# Replacements in a minibinder against an Acidobacteriota DsbD N-terminal domain-containing protein

The target is the thiol:disulfide interchange protein DsbD N-terminal domain-containing protein from an Acidobacteriota bacterium.

Target sequence: MTAPVLAIVMAAALPALEASPPSPSPHFDVSARFRPGKTAGSGEVAVTFEPKDPDVHLNANPAPRLKLDTTQKLLGDKPGARPSVGGEKYVDTTFPVVFPVTVLAPVKGEQAVKGSLVYYYCSQREGWCRRGSAELEIPVKR

Starting binder sequence: NEKNPWGIDRVEDKNGKEIEVNLIFQKDEDEMYKKIFDSLGVPFDEKVKKRVKELFEAGYESLSEIVKEVLKILN

Predicted structure:
């Protein structure tokens, strides 16, 4: 009964490599991860919004928008693509918001791509809406 | 569903009169702001667009505060 604590610490050595660190906000924790597509040139970025306030809802319209840093030449925006969202008025935040992306170069090892996210959310109880933003460091690995 | 069942927000014109805006059916952010400023009698021209972008970059989140700051440059 002597090693479980130390094993937990060792097993947690790479917790941040599958998804971006959460971007703090007063209403949502926002994170993202890359998922490779069926072809070498395709993939998707799955953005998770974890709500902190049950009376605040993520708007489906305007839909969340992700802009990738293309100067790294690893991921690019997919022309004309729209994110998949789970709801009609509000996003069902139990599911990620999925952005199709282009894979511009072979993914080698563990890399990261910067992205910026814009989204809208409203309080039904308090009667306001806000424009949120997050800067994300998105892990990209094979 | 108490005060805002449809995702409506409110902005004020230069005289302090409230105008309701409905965000839920606005699929395009630029079209949303164009409609807001059209309702206020303000052309959504390059000067207004530039100011809105500056406010985004400055971290403004409130639509009502964004509108207030834009109206200040017109008067």
């Amino acid at each position: 009964m002597t090693a479980p604590v130390l094993a937990i610490v060792m097993a947690a050595a790479l917790p941040a490599l599958e998804a971006s660190p959460p971007s703090p906000s007063p209403h949502f924790d926002v994170s993202a991860r890359f998922r490779p597509g069926k072809t070498a040139g395709s993939g998707e970025v799955a953005v998770t919004f974890e709500p902190k306030d049950p009376d605040v809802h993520l708007n489906a319209n305007p839909a969340p928008r992700l802009k990738l840093d293309t100067t790294q030449k690893l991921l690019g925006d997919k022309p004309g693509a729209r994110p998949s969202v789970g709801g009609e008025k509000y996003v069902d935040t139990t599911f990620p918001v999925v952005f199709p992306v282009t894979v511009l170069a072979p993914v080698k090892g563990e890399q990261a791509v910067k992205g910026s996210l814009v989204y809208y959310y409203c309080s039904q109880r308090e009667g306001w809406c806000r424009r949120g933003s997050a800067e994300l460091e998105i892990p990209v690995k094979r | 569903n108490e005060k805002n069942p449809w995702g409506i927000d409110r902005v004020e014109d230069k005289n302090g009169k409230e105008i309701e805006v409905n965000l839920i059916f606005q699929k395009d952010e630029d079209e949303m702001y164009k409609k807001i400023f059209d309702s206020l009698g303000v052309p959504f021209d390059e000067k207004v667009k530039k100011r809105v972008k500056e406010l985004f970059e400055a971290g403004y989140e409130s639509l009502s505060e964004i509108v207030k700051e834009v109206l200040k440059i017109l008067n």

All structures and binding effects described here are computed, and none has been measured.

## Trial 1: I8L/F56E/S62D

Binder F56, in the second helix, packs against target R131, while I8 grazes target G127 and C129, and S62 grazes R130. It is I8L/F56E/S62D that is being evaluated, and the result is predicted to bind far more loosely than the starting design, which remains the running best. No reliable pose emerges, and no single replacement can be blamed.

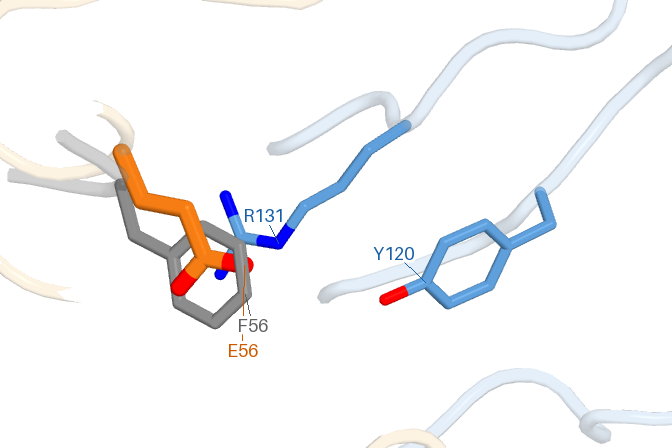
F56E near target Y120 and R131, with the old side chain gray, the new one orange and target residues blue. Throughout, dashed lines are the polar contacts of just the one model drawn; the text goes by what most predictions agree on, which may be fewer bonds.

## Trial 2: K3V/K27Y/F56M

Binder K3 has no steady contact, K27 brushes target N61 and P62, and F56 lies against R131. With K3V/K27Y/F56M, the binder is predicted to grip the target far worse. Its placement is uncertain, though F56, the only firm contact replaced, is a suspect.

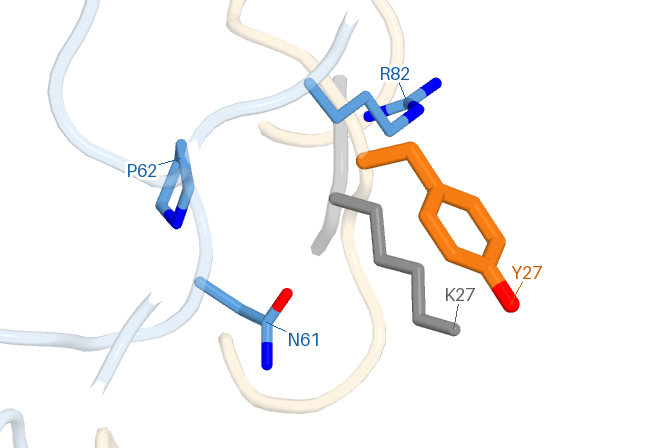
K27Y near target N61, P62 and R82.

## Trial 3: F56E

Here only the binder's aromatic ring against target R131 is replaced. Predicted affinity for the F56E variant goes down sharply. Although glutamate could pair with arginine, no dependable complex forms, suggesting that the starting design relies on the ring's packing.

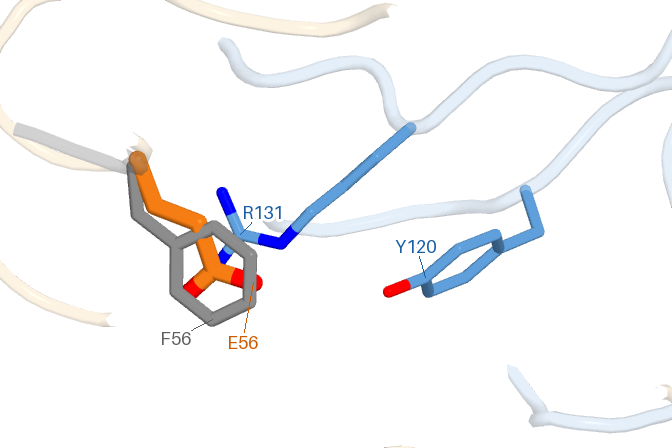
F56E, overlaid on the earlier pose, near target Y120 and R131.

## Trial 4: N4H/I24Q/E29V

Binder N4 grazes target Y90, and I24 packs against K89 and Y90. E29, in the first helix, forms salt bridges with target R65 and R131, and both hydrogen-bonds to and packs against Y120. After N4H/I24Q/E29V, the modelled binder holds on far more loosely than the running best, with no settled pose. Valine cannot make glutamate's polar bonds, but the other replacements may also contribute.

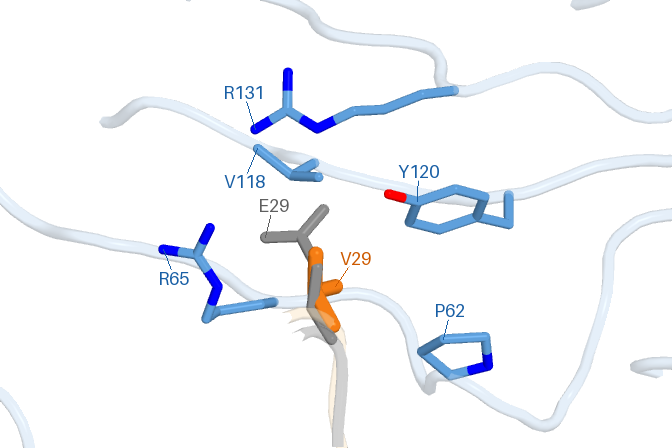
E29V, overlaid on the earlier pose, near target R65, Y120 and R131.

## Trial 5: N4Y/D9L/D45S

Binder N4 lightly touches target Y90, and D45 has no steady contact. D9, in the first strand, packs against target W128 and C129 and hydrogen-bonds to the C129 backbone. It is N4Y/D9L/D45S that is being evaluated, and the result is predicted to bind far more tightly, becoming the running best.

Y4 lies along target Q124 to G127, with a backbone hydrogen bond to Q124. L9 keeps the packing without the hydrogen bond, and S45 stays clear of the target. Binder R10 gains a backbone bond to target G127, while E61 loses its bond to Y121. Broader coverage and a nonpolar neighbour for the tryptophan plausibly help, although neither is isolated.

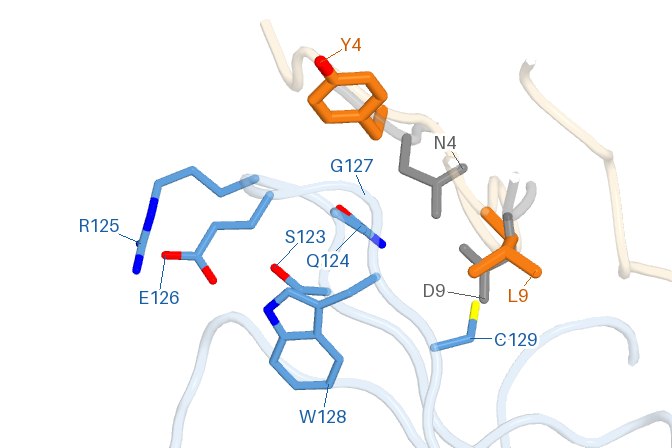
N4Y/D9L beside target residues S123 to C129.

## Trial 6: K3S/F25E/E61D

Binder K3 brushes target Q124 and R125, F25 packs against K89, and E61 pairs backbones with R131. With K3S/F25E/E61D, the binder is predicted to grip worse and is set aside. S3 packs against Q124 and D61 keeps the backbone bond, but E25 has no steady contact and binder Y33 stops packing against target Y120. Lost aromatic packing may explain the decline.

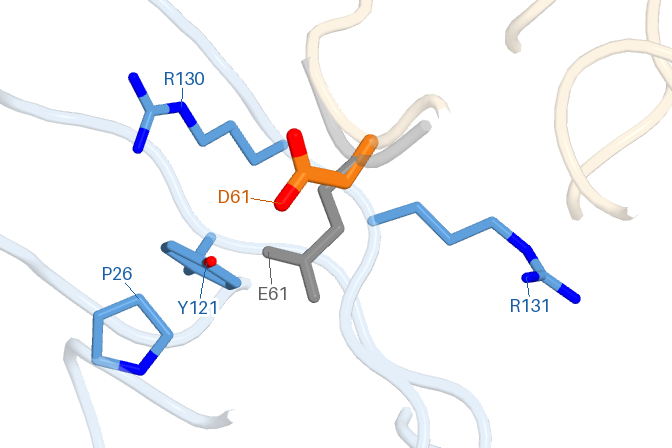
E61D near target Y121, R130 and R131.

## Trial 7: S62D

Binder S62, in the loop before the third helix, only grazes target C129 and R130. Predicted affinity for the S62D variant stays about the same, and the running best stands. D62 forms a salt bridge with R130, whose benefit may be offset by the cost of stripping water from both charges.

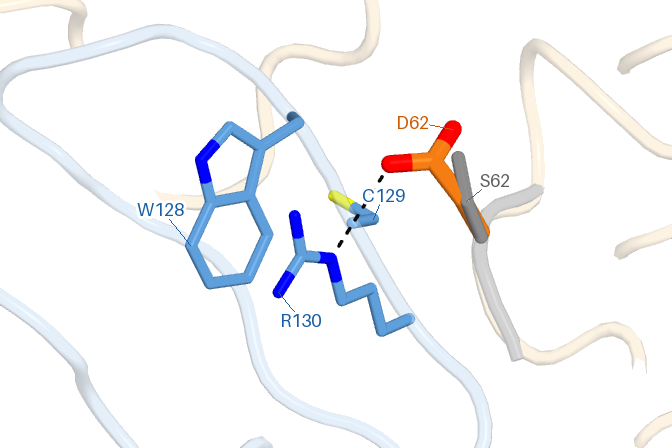
S62D near target W128, C129 and R130.

## Trial 8: E29Y

Binder E29 bridges to target R65, hydrogen-bonds to Y120 and packs against it. After E29Y, the binder is predicted to hold on far more loosely. No credible pose is found, perhaps because the bulky, neutral ring cannot reproduce the carboxylate's bonds.

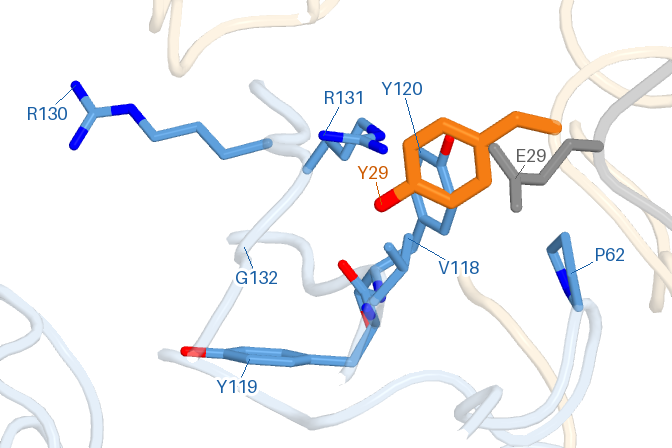
E29Y, overlaid on the earlier pose, near target V118, Y120 and R131.

## Trial 9: E29K

The same binder glutamate, beside target R65 and Y120, now has its charge reversed. It is E29K that is being evaluated, and the result is predicted to be a far looser binder, without a reliable pose. Lysine probably faces repulsion from R65 and, like tyrosine, lacks the carboxylate.

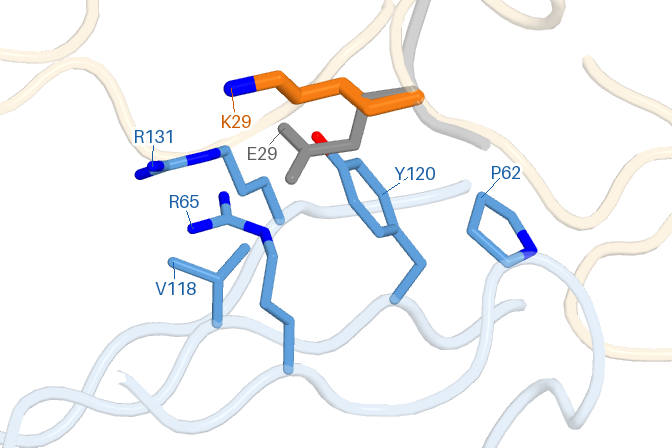
E29K, overlaid on the earlier pose, near target R65, Y120 and R131.

## Trial 10: E61D/S62W/L63Y

Binder E61 pairs backbones with target R131, and S62 brushes C129 and R130. L63, in the third helix, packs against target Y120 and C129 and pairs backbones with C129. With E61D/S62W/L63Y, the modelled binder grips far worse. Its position is unresolved; two large rings may crowd this backbone pairing.

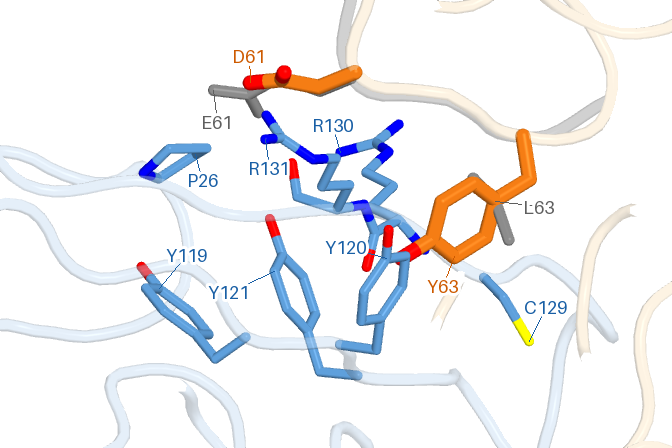
E61D/L63Y, overlaid on the earlier pose, near target Y120, C129 and R131.

## Trial 11: K3R/I8A/E29D

Binder K3 grazes target Q124 and R125, I8 grazes G127 to C129, and E29 bonds with R65 and Y120. Predicted affinity for the K3R/I8A/E29D variant falls steeply, and no dependable pose remains. Aspartate keeps the charge but may be too short, although the accompanying replacements leave this uncertain.

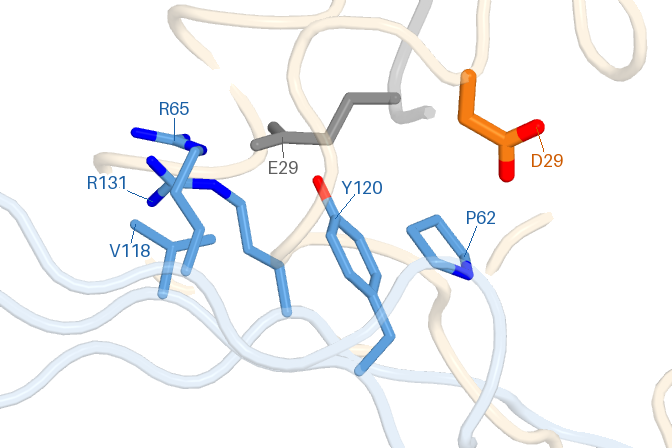
E29D, overlaid on the earlier pose, near target R65, Y120 and R131.

## Trial 12: F56E

Binder F56 still packs against target R131, now in a design carrying N4Y/D9L/D45S. After F56E, the binder is predicted to hold on more tightly and becomes the running best.

E56 keeps the packing and adds a salt bridge to R131. Binder W6 gains contact with target H57 and N59, while Y33 loses its hold on Y120. The contrast with trial 3 suggests that, once the binder is better anchored elsewhere, it can give up the ring and profit from a charge pair.

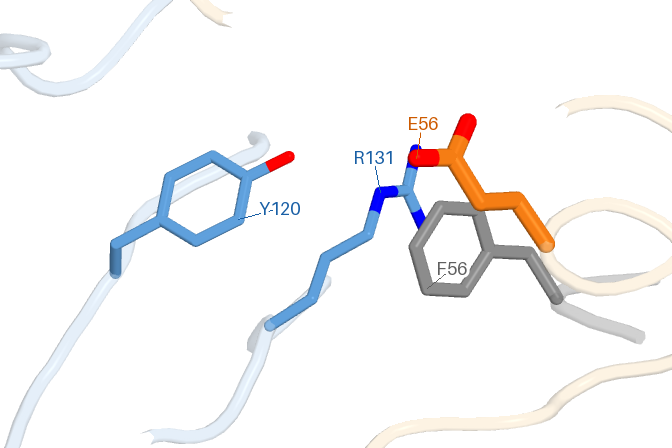
F56E beside target Y120 and R131.

## Trial 13: G7I/I8L/S62D

Binder G7, in the first strand, only brushes target C122, while I8 grazes G127 to C129, and S62 grazes C129 and R130. It is G7I/I8L/S62D that is being evaluated, and the result is predicted to bind more tightly, so all three are carried forward.

I7 packs against target N59, K89, Y90 and C122, L8 gains a backbone hydrogen bond to Q124, and D62 bridges to R130. Binder Y4 loses much of its contact with the target loop. Isoleucine filling space that glycine left empty is a plausible cause, since S62D alone changed little earlier, but no variant isolates it.

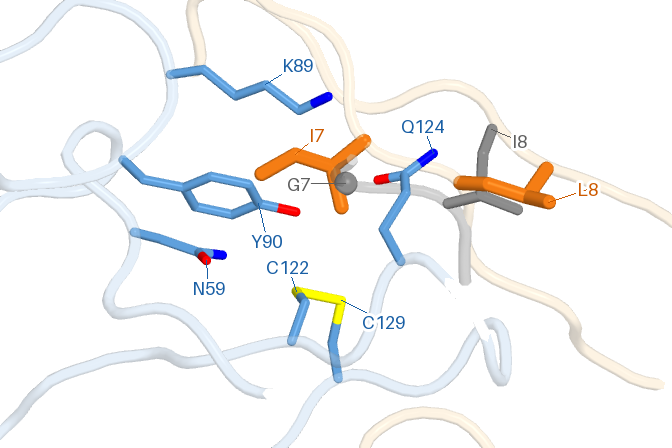
G7I/I8L among target N59, K89, Y90, C122 and Q124.

## Trial 14: E29D/E56L/L63F

Binder E29 hydrogen-bonds to target Y120, E56 bridges to R131, and L63 rests against Y120 and C129. With E29D/E56L/L63F, the binder is expected to grip far worse. No convincing pose forms, and with three contacts altered together the cause cannot be assigned.

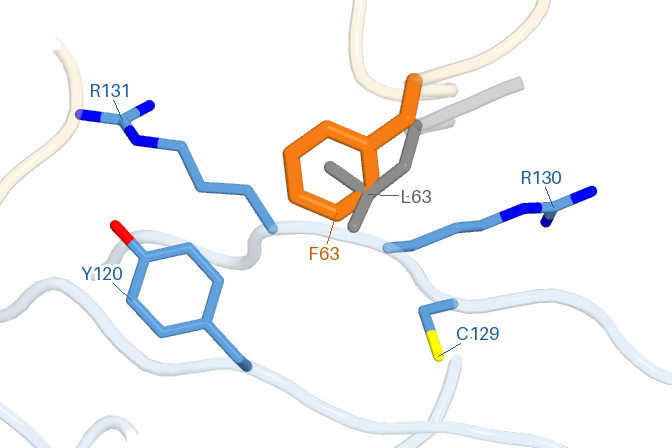
L63F near target Y120, C129 and R131.

## Trial 15: Q26K/E61K/L63M

Binder Q26 brushes target N61 and P62, E61 pairs backbones with R131, and L63 packs against Y120 and C129. Predicted affinity for the Q26K/E61K/L63M variant goes down, and it is not kept. All three positions retain their contacts, which therefore do not explain the loss. Added positive charge near the target's arginines, or binder E2 approaching target E88, may be unfavorable.

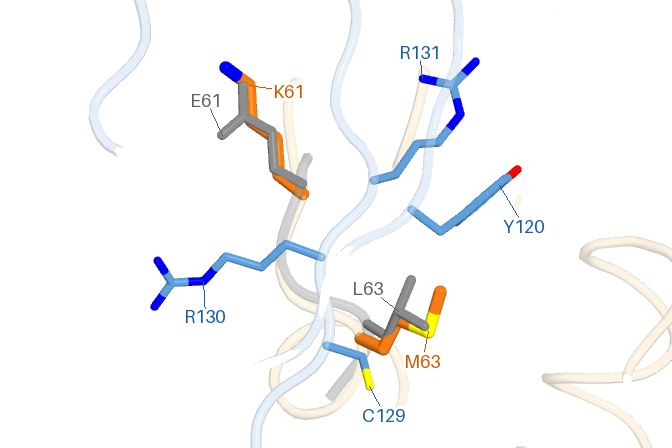
E61K/L63M near target Y120, C129, R130 and R131.

## Trial 16: L8S/E29R/E61Y

Binder L8 and E61 bond through their backbones to target Q124 and R131, respectively, and E29 bonds to Y120. After L8S/E29R/E61Y, the binder is predicted to hold on far more loosely, with no settled placement. This fits a need for glutamate at position 29, without isolating it.

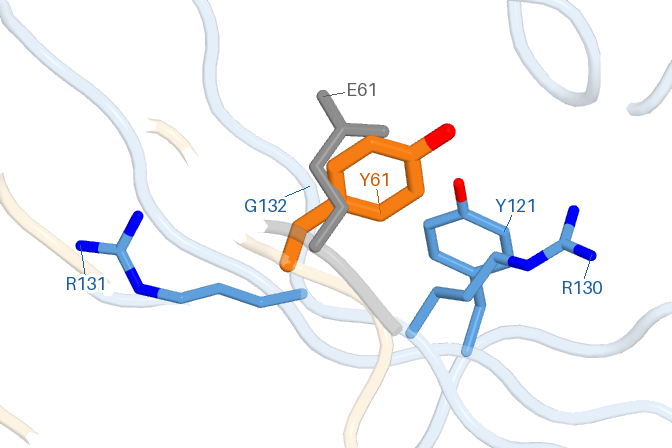
E61Y, overlaid on the earlier pose, near target Y121, R130 and R131.

## Trial 17: R10F/Y33M/E56W

Binder R10 hydrogen-bonds to the backbones of target E126 and G127, Y33 grazes Y120, and E56 bridges to R131. It is R10F/Y33M/E56W that is being evaluated, and the result is predicted to bind about as tightly as the running best, which stands.

F10 keeps the G127 backbone bond but loses the E126 bond, M33 has no steady contact, and W56 packs against R131 without a salt bridge. Aromatic packing may compensate for the lost polar bonds.

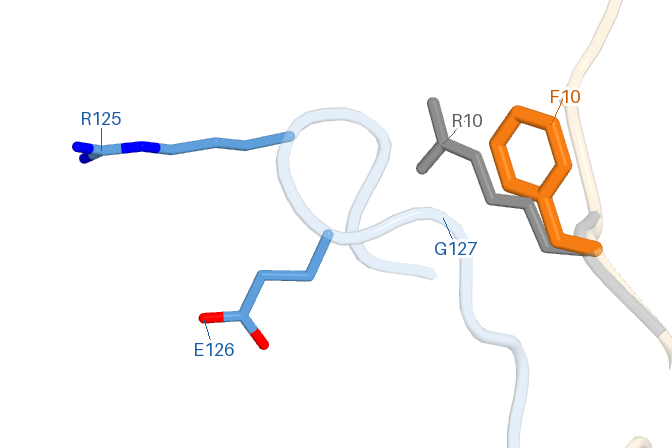
R10F near target R125, E126 and G127.

## Trial 18: D28E/E29L/E56P

Binder D28 brushes target P62, E29 bonds to Y120, and E56 pairs with R131. With D28E/E29L/E56P, the modelled binder grips far worse and has no reliable pose. Leucine cannot supply the side-chain hydrogen bond, and proline may distort the second helix.

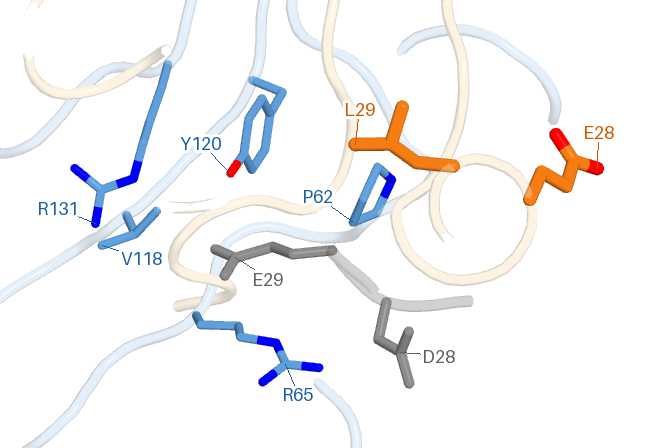
D28E/E29L, overlaid on the earlier pose, near target P62, R65 and Y120.

## What the predictions favor

The best design comes from trial 13 and carries N4Y/G7I/I8L/D9L/D45S/F56E/S62D. It has a confidently modelled interface and is predicted to bind far better than the starting design.

Final binder sequence: NEKYPWILLRVEDKNGKEIEVNLIFQKDEDEMYKKIFDSLGVPFSEKVKKRVKELEEAGYEDLSEIVKEVLKILN

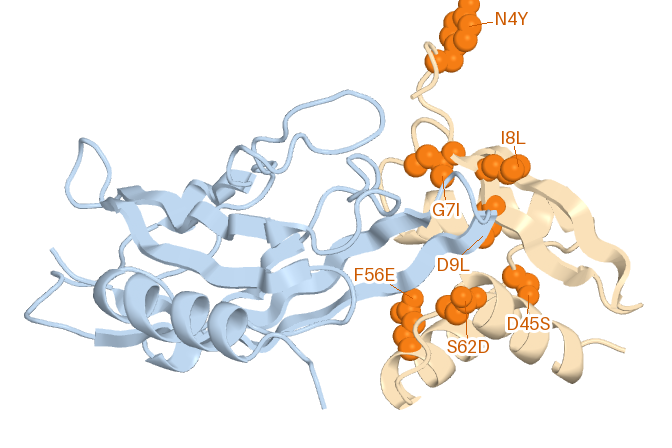
The final complex, with the target pale blue, the binder pale orange and side chains that differ from the start as orange spheres.

The predictions favor a binder that makes backbone hydrogen bonds with target G127, C129 and R131, here through R10, L63 and E61. Nonpolar side chains appear to suit the surrounding surface: binder I7 against target Y90 and C122, L9 against W128, M32 against P62 and Y120, and L63 against Y120 and C129. Y4, I7 and L9 all arrived in combinations, so their individual worth is uncertain.

Binder position 29 favors glutamate, bonded to target Y120. Every variant replacing it fares far worse, although only tyrosine and lysine are tested alone. Opposite target R131, position 56 favors glutamate once the binder is otherwise improved, and seems to accept an aromatic ring. Aspartate at position 62 pairs with target R130 but offers little alone.

The changes to avoid are replacement of binder E29 and, on the weaker evidence of combined replacements, aromatic rings at position 63, proline at position 56 and added positive charge near the target's arginines.